# Side-chain swaps in a minibinder against segregation and condensation protein B

The target, from *Methanobrevibacter* segregation and condensation protein B: MRIVTTPMCEEVVMLAGINDYKVNKNPDLEDGDLAILLSESKVEMNSLAIKLNTPSQLFESIKEVSKLKNELSDAEILEFFKNYNLCVKYLENHENSHVKVKVYSNFLKDMVLNIGFEITSKNYDYVIYPDYLADKVKDETSQLVEIPSHTVVSKNPFERIEARYSILEKLI

The starting minibinder, 63 residues long: MSKKKQQEVVAGYQVLKRFFEKNGLLTTSVSILLFVFEHYAERGDFDKADIAYRKLYKIYKAA

Here is the predicted structure of the unmutated complex.
Amino acid sequence: MRIVTTPMCEEVVMLAGINDYKVNKNPDLEDGDLAILLSESKVEMNSLAIKLNTPSQLFESIKEVSKLKNELSDAEILEFFKNYNLCVKYLENHENSHVKVKVYSNFLKDMVLNIGFEITSKNYDYVIYPDYLADKVKDETSQLVEIPSHTVVSKNPFERIEARYSILEKLI
Amino acid sequence: MSKKKQQEVVAGYQVLKRFFEKNGLLTTSVSILLFVFEHYAERGDFDKADIAYRKLYKIYKAA
Repeated sequence: MRIVTTPMCEEVVMLAGINDYKVNKNPDLEDGDLAILLSESKVEMNSLAIKLNTPSQLFESIKEVSKLKNELSDAEILEFFKNYNLCVKYLENHENSHVKVKVYSNFLKDMVLNIGFEITSKNYDYVIYPDYLADKVKDETSQLVEIPSHTVVSKNPFERIEARYSILEKLI
Repeated sequence: MSKKKQQEVVAGYQVLKRFFEKNGLLTTSVSILLFVFEHYAERGDFDKADIAYRKLYKIYKAA
């Protein structure tokens, strides 16, 4: 099986024990059998779509990709988390932080719900938005909280979660 | 948390860990809680470790 992945998913593919793959931002440009990519992406090639926004999504995505070769145990996957304190902290959903937010973008919704924020359209404490939507929030009156997008963050998915969650956790 | 209470929590944890292992009950949820307990206990945060222990105990009682 010829596997093609993207820069954002490459580390997951390696951690899952897959060593023979190609990397292309546009997987359909490669002569491949299966694309491993983010769930928002669209490709013509057969694909395995993954989510990497929360610690539990990262855990499940490593597990799912590992099934293509030699499925990892839960303990083997959890070993990858041990140096990432916010990833460990949020492996389970937290509830009722008493923080109310308005959220610009679907990928941020998973993260804020995992931390225990309430998503609301009124009486919100903060506006959470990705850096590429900065112009869309200029008229907001509540405190703005910018989250870095894929183009500004590490290709290591644990580091991406740590960076984004460290910003969000300050709001608690 | 007192040193005595810390010792009790760790001892209780080991009993629950052995129970889940021996009975083939290492679901993903249990495996995460075992890992979270050990993560915080190794770092001396027994208040957070105890939270994981109480969740494990709840699963144990329902089994």

The site is a helical surface that runs into a loop. The target's hydrophobic Phe59, Leu78, Phe81, Val88 and Leu91 lie among polar and charged residues: Asp74, Lys82, Asn85 and Lys89 in the helical part, Glu92 and Asn93 in the loop. The binder lays helix 2 along this surface, from Thr28 to Arg43, with Lys48 and Lys55 reaching in from helix 3.

All structures and outcomes here come from prediction, and no affinity has been measured. Each trial makes one swap in the parent sequence, meaning the best design so far.

## Trial 1: S31V

Ser31, on the binder's helix 2, only grazes target Asp74 and Leu78. Carrying S31V, the binder forms a predicted interaction that roughly matches that of the parent sequence. Valine is just as marginal, which probably leaves its extra hydrophobic surface unused. Elsewhere, binder Tyr40 settles against target Lys89, and binder Arg43 loses its hydrogen bond to the target backbone. Serine stays.

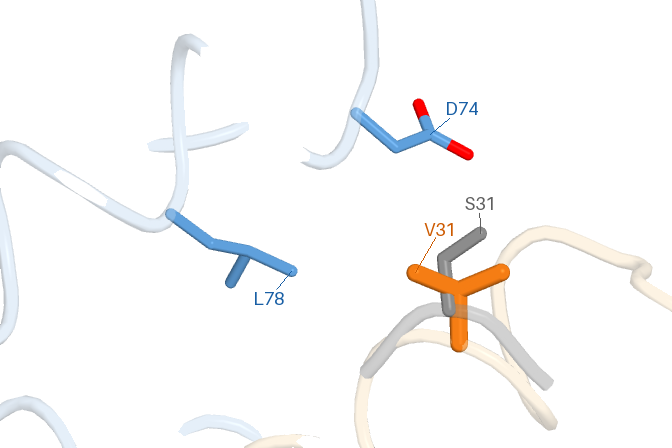
S31V beside target Asp74 and Leu78, with the old side chain in gray, the new one in orange and target residues in blue. Only one of the repeated predictions is pictured each time, with dashes for its possible hydrogen bonds; the text counts only contacts that most of the models share.

## Trial 2: V36I

Further along helix 2, binder Val36 makes only glancing contact with target Val88. Following V36I, the complex shows improved binding in the model. Isoleucine rests against target Glu92, so one extra carbon seems to span a gap that valine leaves open. The swap enters the parent sequence.

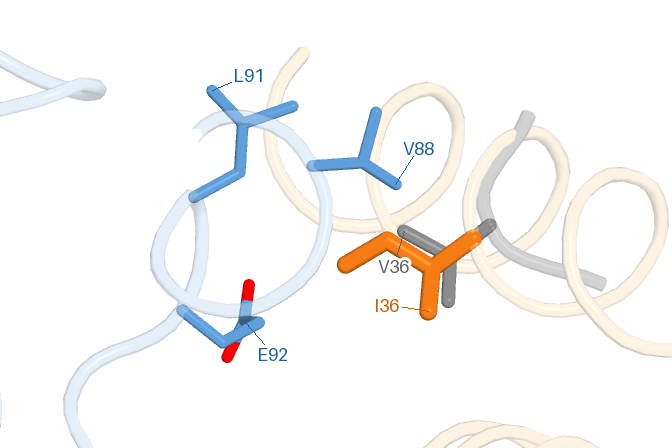
V36I with target Val88, Leu91 and Glu92.

## Trial 3: S29Y

Binder Ser29, on helix 2, scarcely reaches target Glu92. The S29Y variant is predicted to bind about as well as the parent sequence. Tyrosine hydrogen-bonds to Glu92, and binder Lys55 now lies against the same glutamate. The new bond may do little more than replace bonds to water. The swap is not kept.

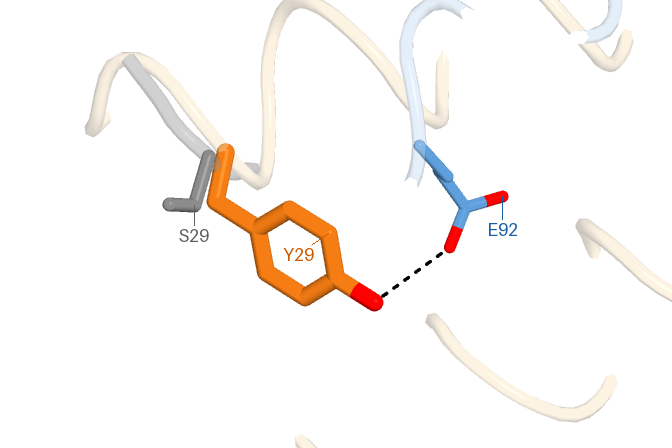
S29Y next to target Glu92.

## Trial 4: Y40F

Binder Tyr40, on helix 2, brushes target Lys89. Should Y40F be made, recognition of the target is expected to improve. Phenylalanine sits against target Val88 and Lys89. Binder Ile36, His39 and Lys48 also gain contact with target Val88, Lys82 and Lys89 respectively, although binder Ile32 leaves target Leu78. With no hydroxyl to keep solvated, the ring can probably settle closer to the valine and the lysine's hydrocarbon stem. Phe40 is carried forward.

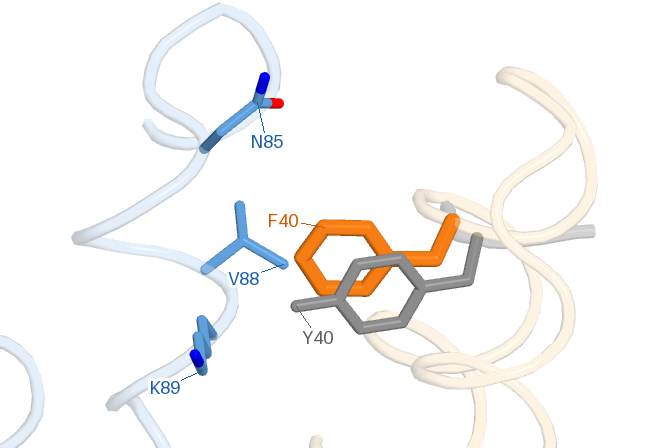
Y40F with target Asn85, Val88 and Lys89.

## Trial 5: I36F

Binder Ile36 now nestles among target Val88, Leu91 and Glu92. Given I36F, the binder is predicted to bind far less readily. The ring keeps Val88 but trades the two loop residues for target Lys89. Binder Phe35 loses target Leu91, binder Phe40 loses Val88, and binder Lys55 exchanges a hydrogen bond to the backbone of target Asn93 for a salt bridge with Glu92. The ring looks too bulky to fit without displacing its neighbours. Isoleucine stays.

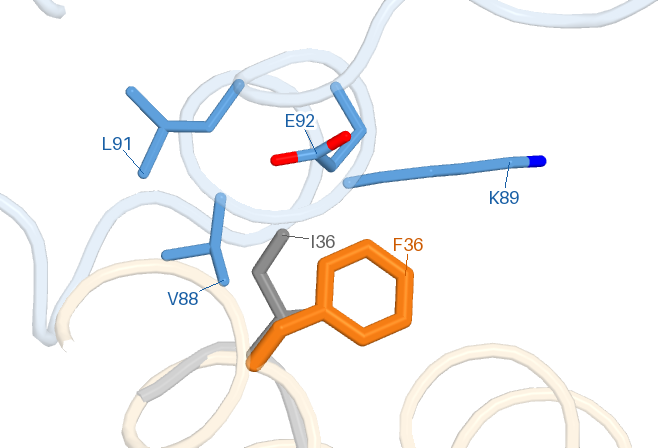
I36F among target Val88, Lys89, Leu91 and Glu92.

## Trial 6: L33F

Binder Leu33, on helix 2, leans on target Glu92. With L33F, the modelled binder holds the target less firmly. Phenylalanine still meets Glu92, but binder Lys55 again gives up the backbone of target Asn93 for a salt bridge to the glutamate. The larger side chain may disturb the fit against the loop, though the contacts only hint at this. Leucine is retained.

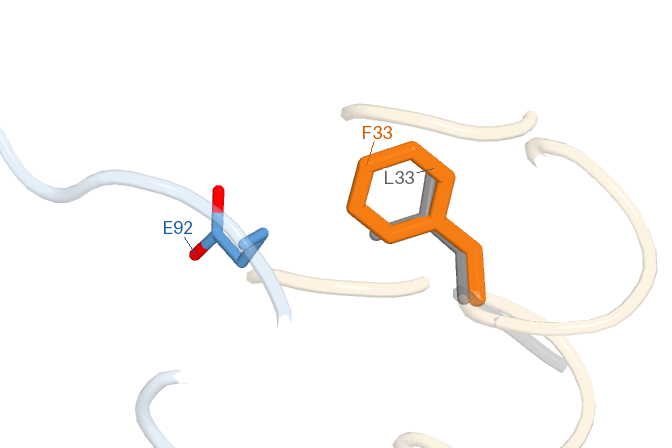
L33F beside target Glu92.

## Trial 7: H39D

Binder His39, on helix 2, lies against target Lys82 and Val88 and hydrogen-bonds to target Asn85. Carrying H39D, the binder forms a far weaker predicted interaction than the parent sequence does. The model cannot place it reliably, so there are no new contacts to read. Aspartate is short and charged, and presumably cannot reproduce the ring's mix of packing and hydrogen bonding. Histidine stays.

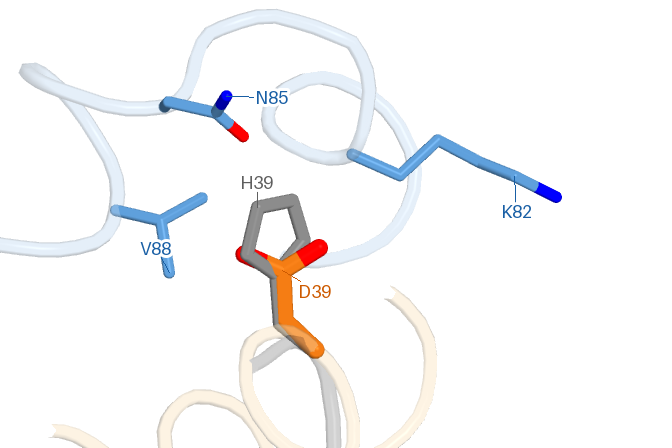
H39D laid onto the parent sequence's pose, with target Lys82, Asn85 and Val88.

## Trial 8: R43A

Binder Arg43, on helix 2, donates a hydrogen bond to the backbone of target Lys82. Following R43A, the complex shows essentially unchanged binding in the prediction. Alanine makes no lasting contact with the target, suggesting that the bond, made by a flexible side chain at the edge of the interface, is worth little. The parent sequence keeps arginine.

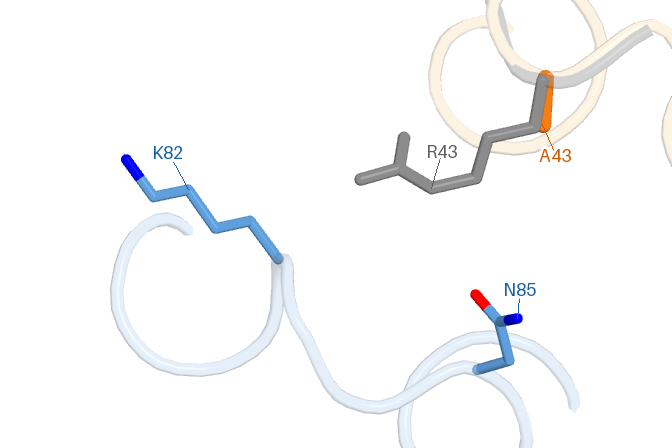
R43A with target Lys82 and Asn85.

## Trial 9: F40H

Binder Phe40 covers target Val88 and Lys89. The F40H variant is predicted to bind much worse. Histidine retains only Lys89, while binder Ile36 loses Val88 and binder His39 loses target Lys82. An aromatic ring alone is apparently not enough, and a smaller, more polar one is likely a poor partner for the valine. The swap is dropped.

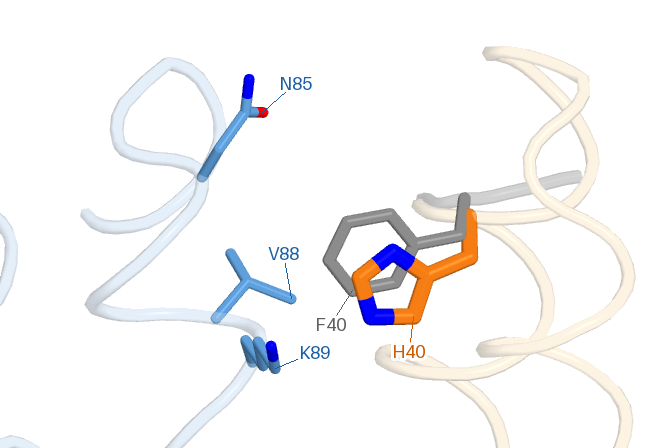
F40H beside target Asn85, Val88 and Lys89.

## Trial 10: I36A

Binder Ile36 touches target Val88, Leu91 and Glu92. Should I36A be made, recognition of the target is expected to deteriorate. Alanine only skims Val88, and binder Phe35 loses Leu91. Taken with the earlier variants, this suggests a narrow size preference: alanine and valine underfill the space, and phenylalanine overfills it. Isoleucine remains.

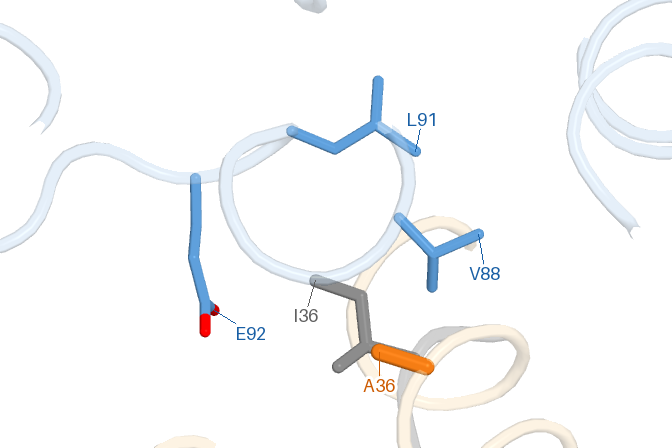
I36A with target Val88, Leu91 and Glu92.

## Trial 11: K55Q

From helix 3, binder Lys55 hydrogen-bonds to the backbone of target Asn93. Given K55Q, the binder is predicted to bind far less readily. Glutamine loses that bond and hardly reaches target Glu92. Lysine's length and positive charge probably both suit this acidic stretch of loop, although one swap cannot separate the two. Lysine stays.

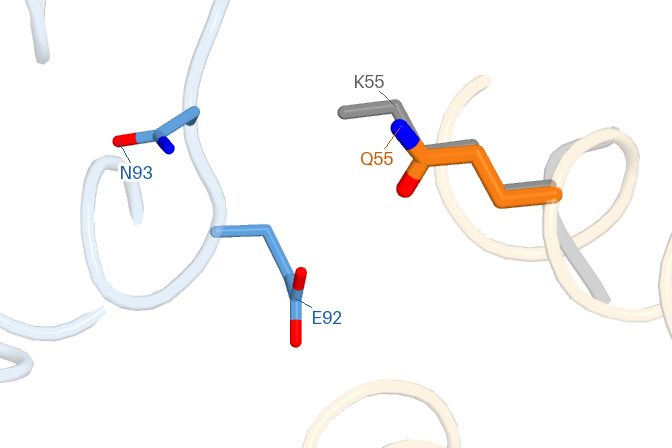
K55Q near target Glu92 and Asn93.

## Trial 12: H39L

Binder His39 combines a hydrogen bond to target Asn85 with packing against target Lys82 and Val88. With H39L, the binder is computed to hold the target far less firmly, and no trustworthy bound arrangement emerges. Leucine offers bulk but no side-chain hydrogen bond. Since aspartate also fails, the position seems to need both the shape and the polarity of histidine, which is retained.

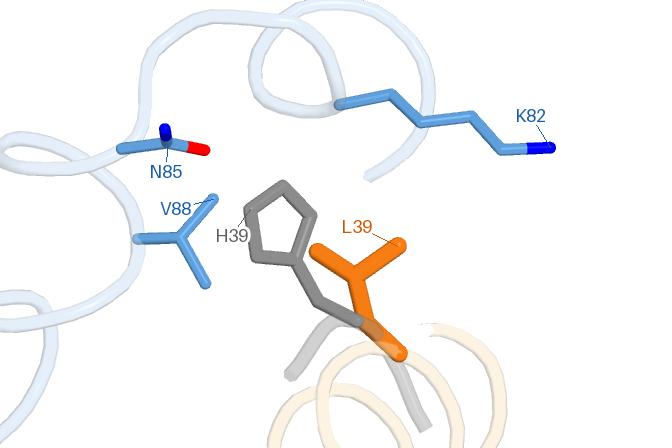
H39L with target Lys82, Asn85 and Val88.

## Trial 13: K48Q

Binder Lys48, on helix 3, lies alongside target Lys89. Carrying K48Q, the binder forms a predicted interaction stronger than that of the parent sequence. Glutamine touches the same residue, so the likely gain is electrostatic: a neutral amide preserves the contact without holding two positive charges together. Gln48 joins the parent sequence.

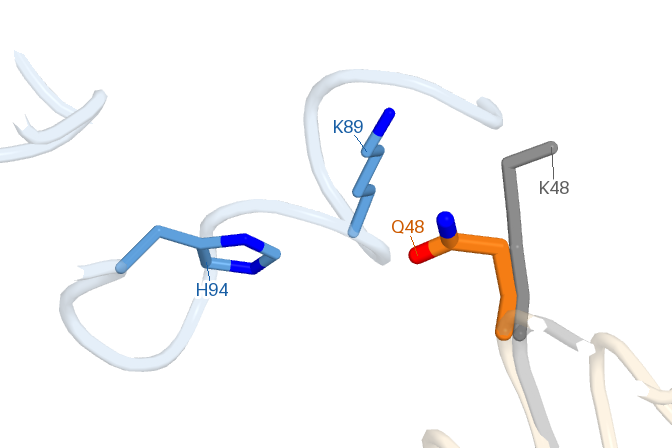
K48Q with target Lys89 and His94.

## Trial 14: F35V

Binder Phe35, on helix 2, sits against target Leu78, Phe81, Lys82 and Val88. Following F35V, the complex shows severely impaired binding in the model, with no dependable placement of the binder. Valine is probably too short to span this largely hydrophobic patch, which points to the ring as an anchor. Phenylalanine stays.

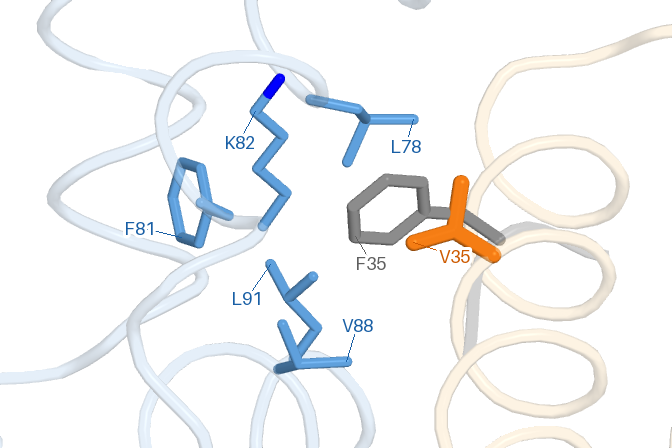
F35V among target Leu78, Phe81, Lys82, Val88 and Leu91.

## Trial 15: F40R

Binder Phe40 still rests on target Val88 and Lys89. The F40R variant is predicted to bind much worse. Arginine leaves both and merely brushes target Asn85. Binder His39 now leans on Asn85 and moves its hydrogen bond to the backbone of target Lys82, while binder Phe35 loses Lys82 and binder Ile36 loses Val88. Lost hydrophobic cover and a positive charge near Lys89 may both contribute. The swap is not kept.

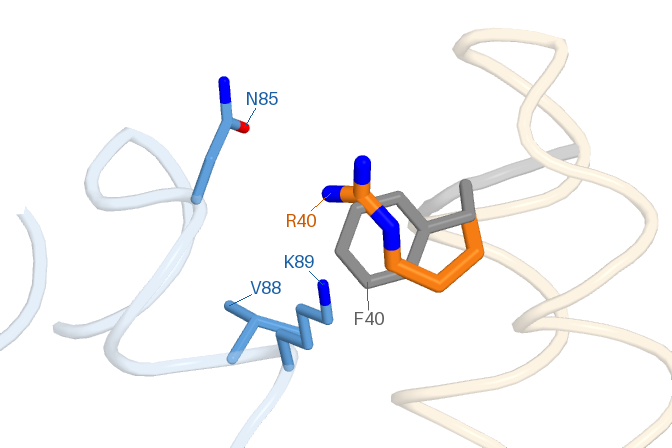
F40R with target Asn85, Val88 and Lys89.

## Trial 16: R43E

Binder Arg43 hydrogen-bonds to the backbone of target Lys82. Should R43E be made, recognition of the target is expected to continue much as before. Glutamate hydrogen-bonds to target Asn85 instead. Positive, negative and small neutral side chains all fare alike here, so the position appears to contribute little. The parent sequence is unchanged.

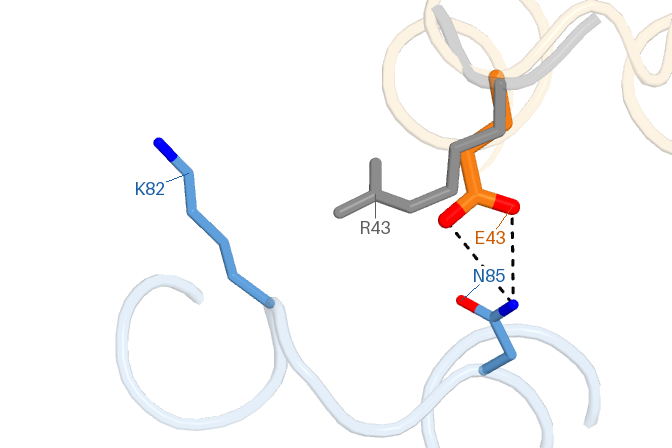
R43E beside target Lys82 and Asn85.

## The final design: V36I+Y40F+K48Q

The best design overall: MSKKKQQEVVAGYQVLKRFFEKNGLLTTSVSILLFIFEHFAERGDFDQADIAYRKLYKIYKAA

It is predicted to bind far better than the starting design, with a confidently modelled interface. Each of its three swaps improves the prediction at the step where it is added.

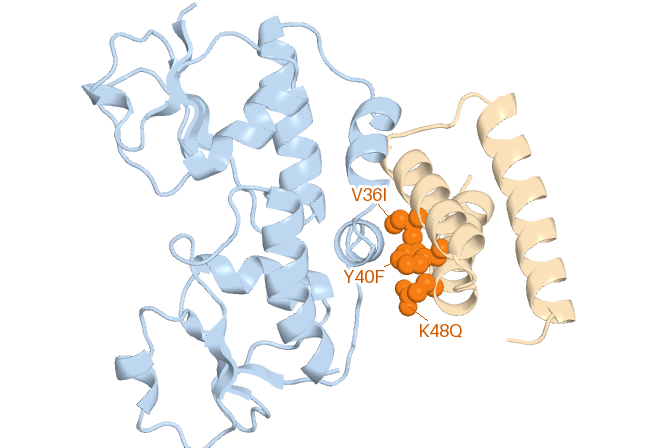
The whole final complex, with the target in pale blue, the binder in pale orange and the V36I+Y40F+K48Q side chains as orange spheres.

## What this target wants from a binder

The predictions favor a closely fitted core on binder helix 2, gathered around target Val88. They call for a large hydrophobic ring at Phe35, a medium aliphatic side chain at Ile36 and a nonpolar ring at Phe40, with His39 both packing and hydrogen-bonding to target Asn85. They disfavor shrinking position 35, going smaller or much larger at 36, aspartate or leucine at 39, and polarity or positive charge at 40. At nearby position 33, leucine does better than phenylalanine.

On binder helix 3, the favored charge follows the facing target residue: lysine at 55, by target Glu92 and the Asn93 backbone, but neutral glutamine at 48, where lysine would meet target Lys89. Binder Thr28 and Ile32 also touch the target but are untested. Positions 29, 31 and 43 tolerate the swaps tried, and new hydrogen bonds from 29 and 43 bring no clear gain. The predictions reward filling the core without crowding it and keeping like charges apart.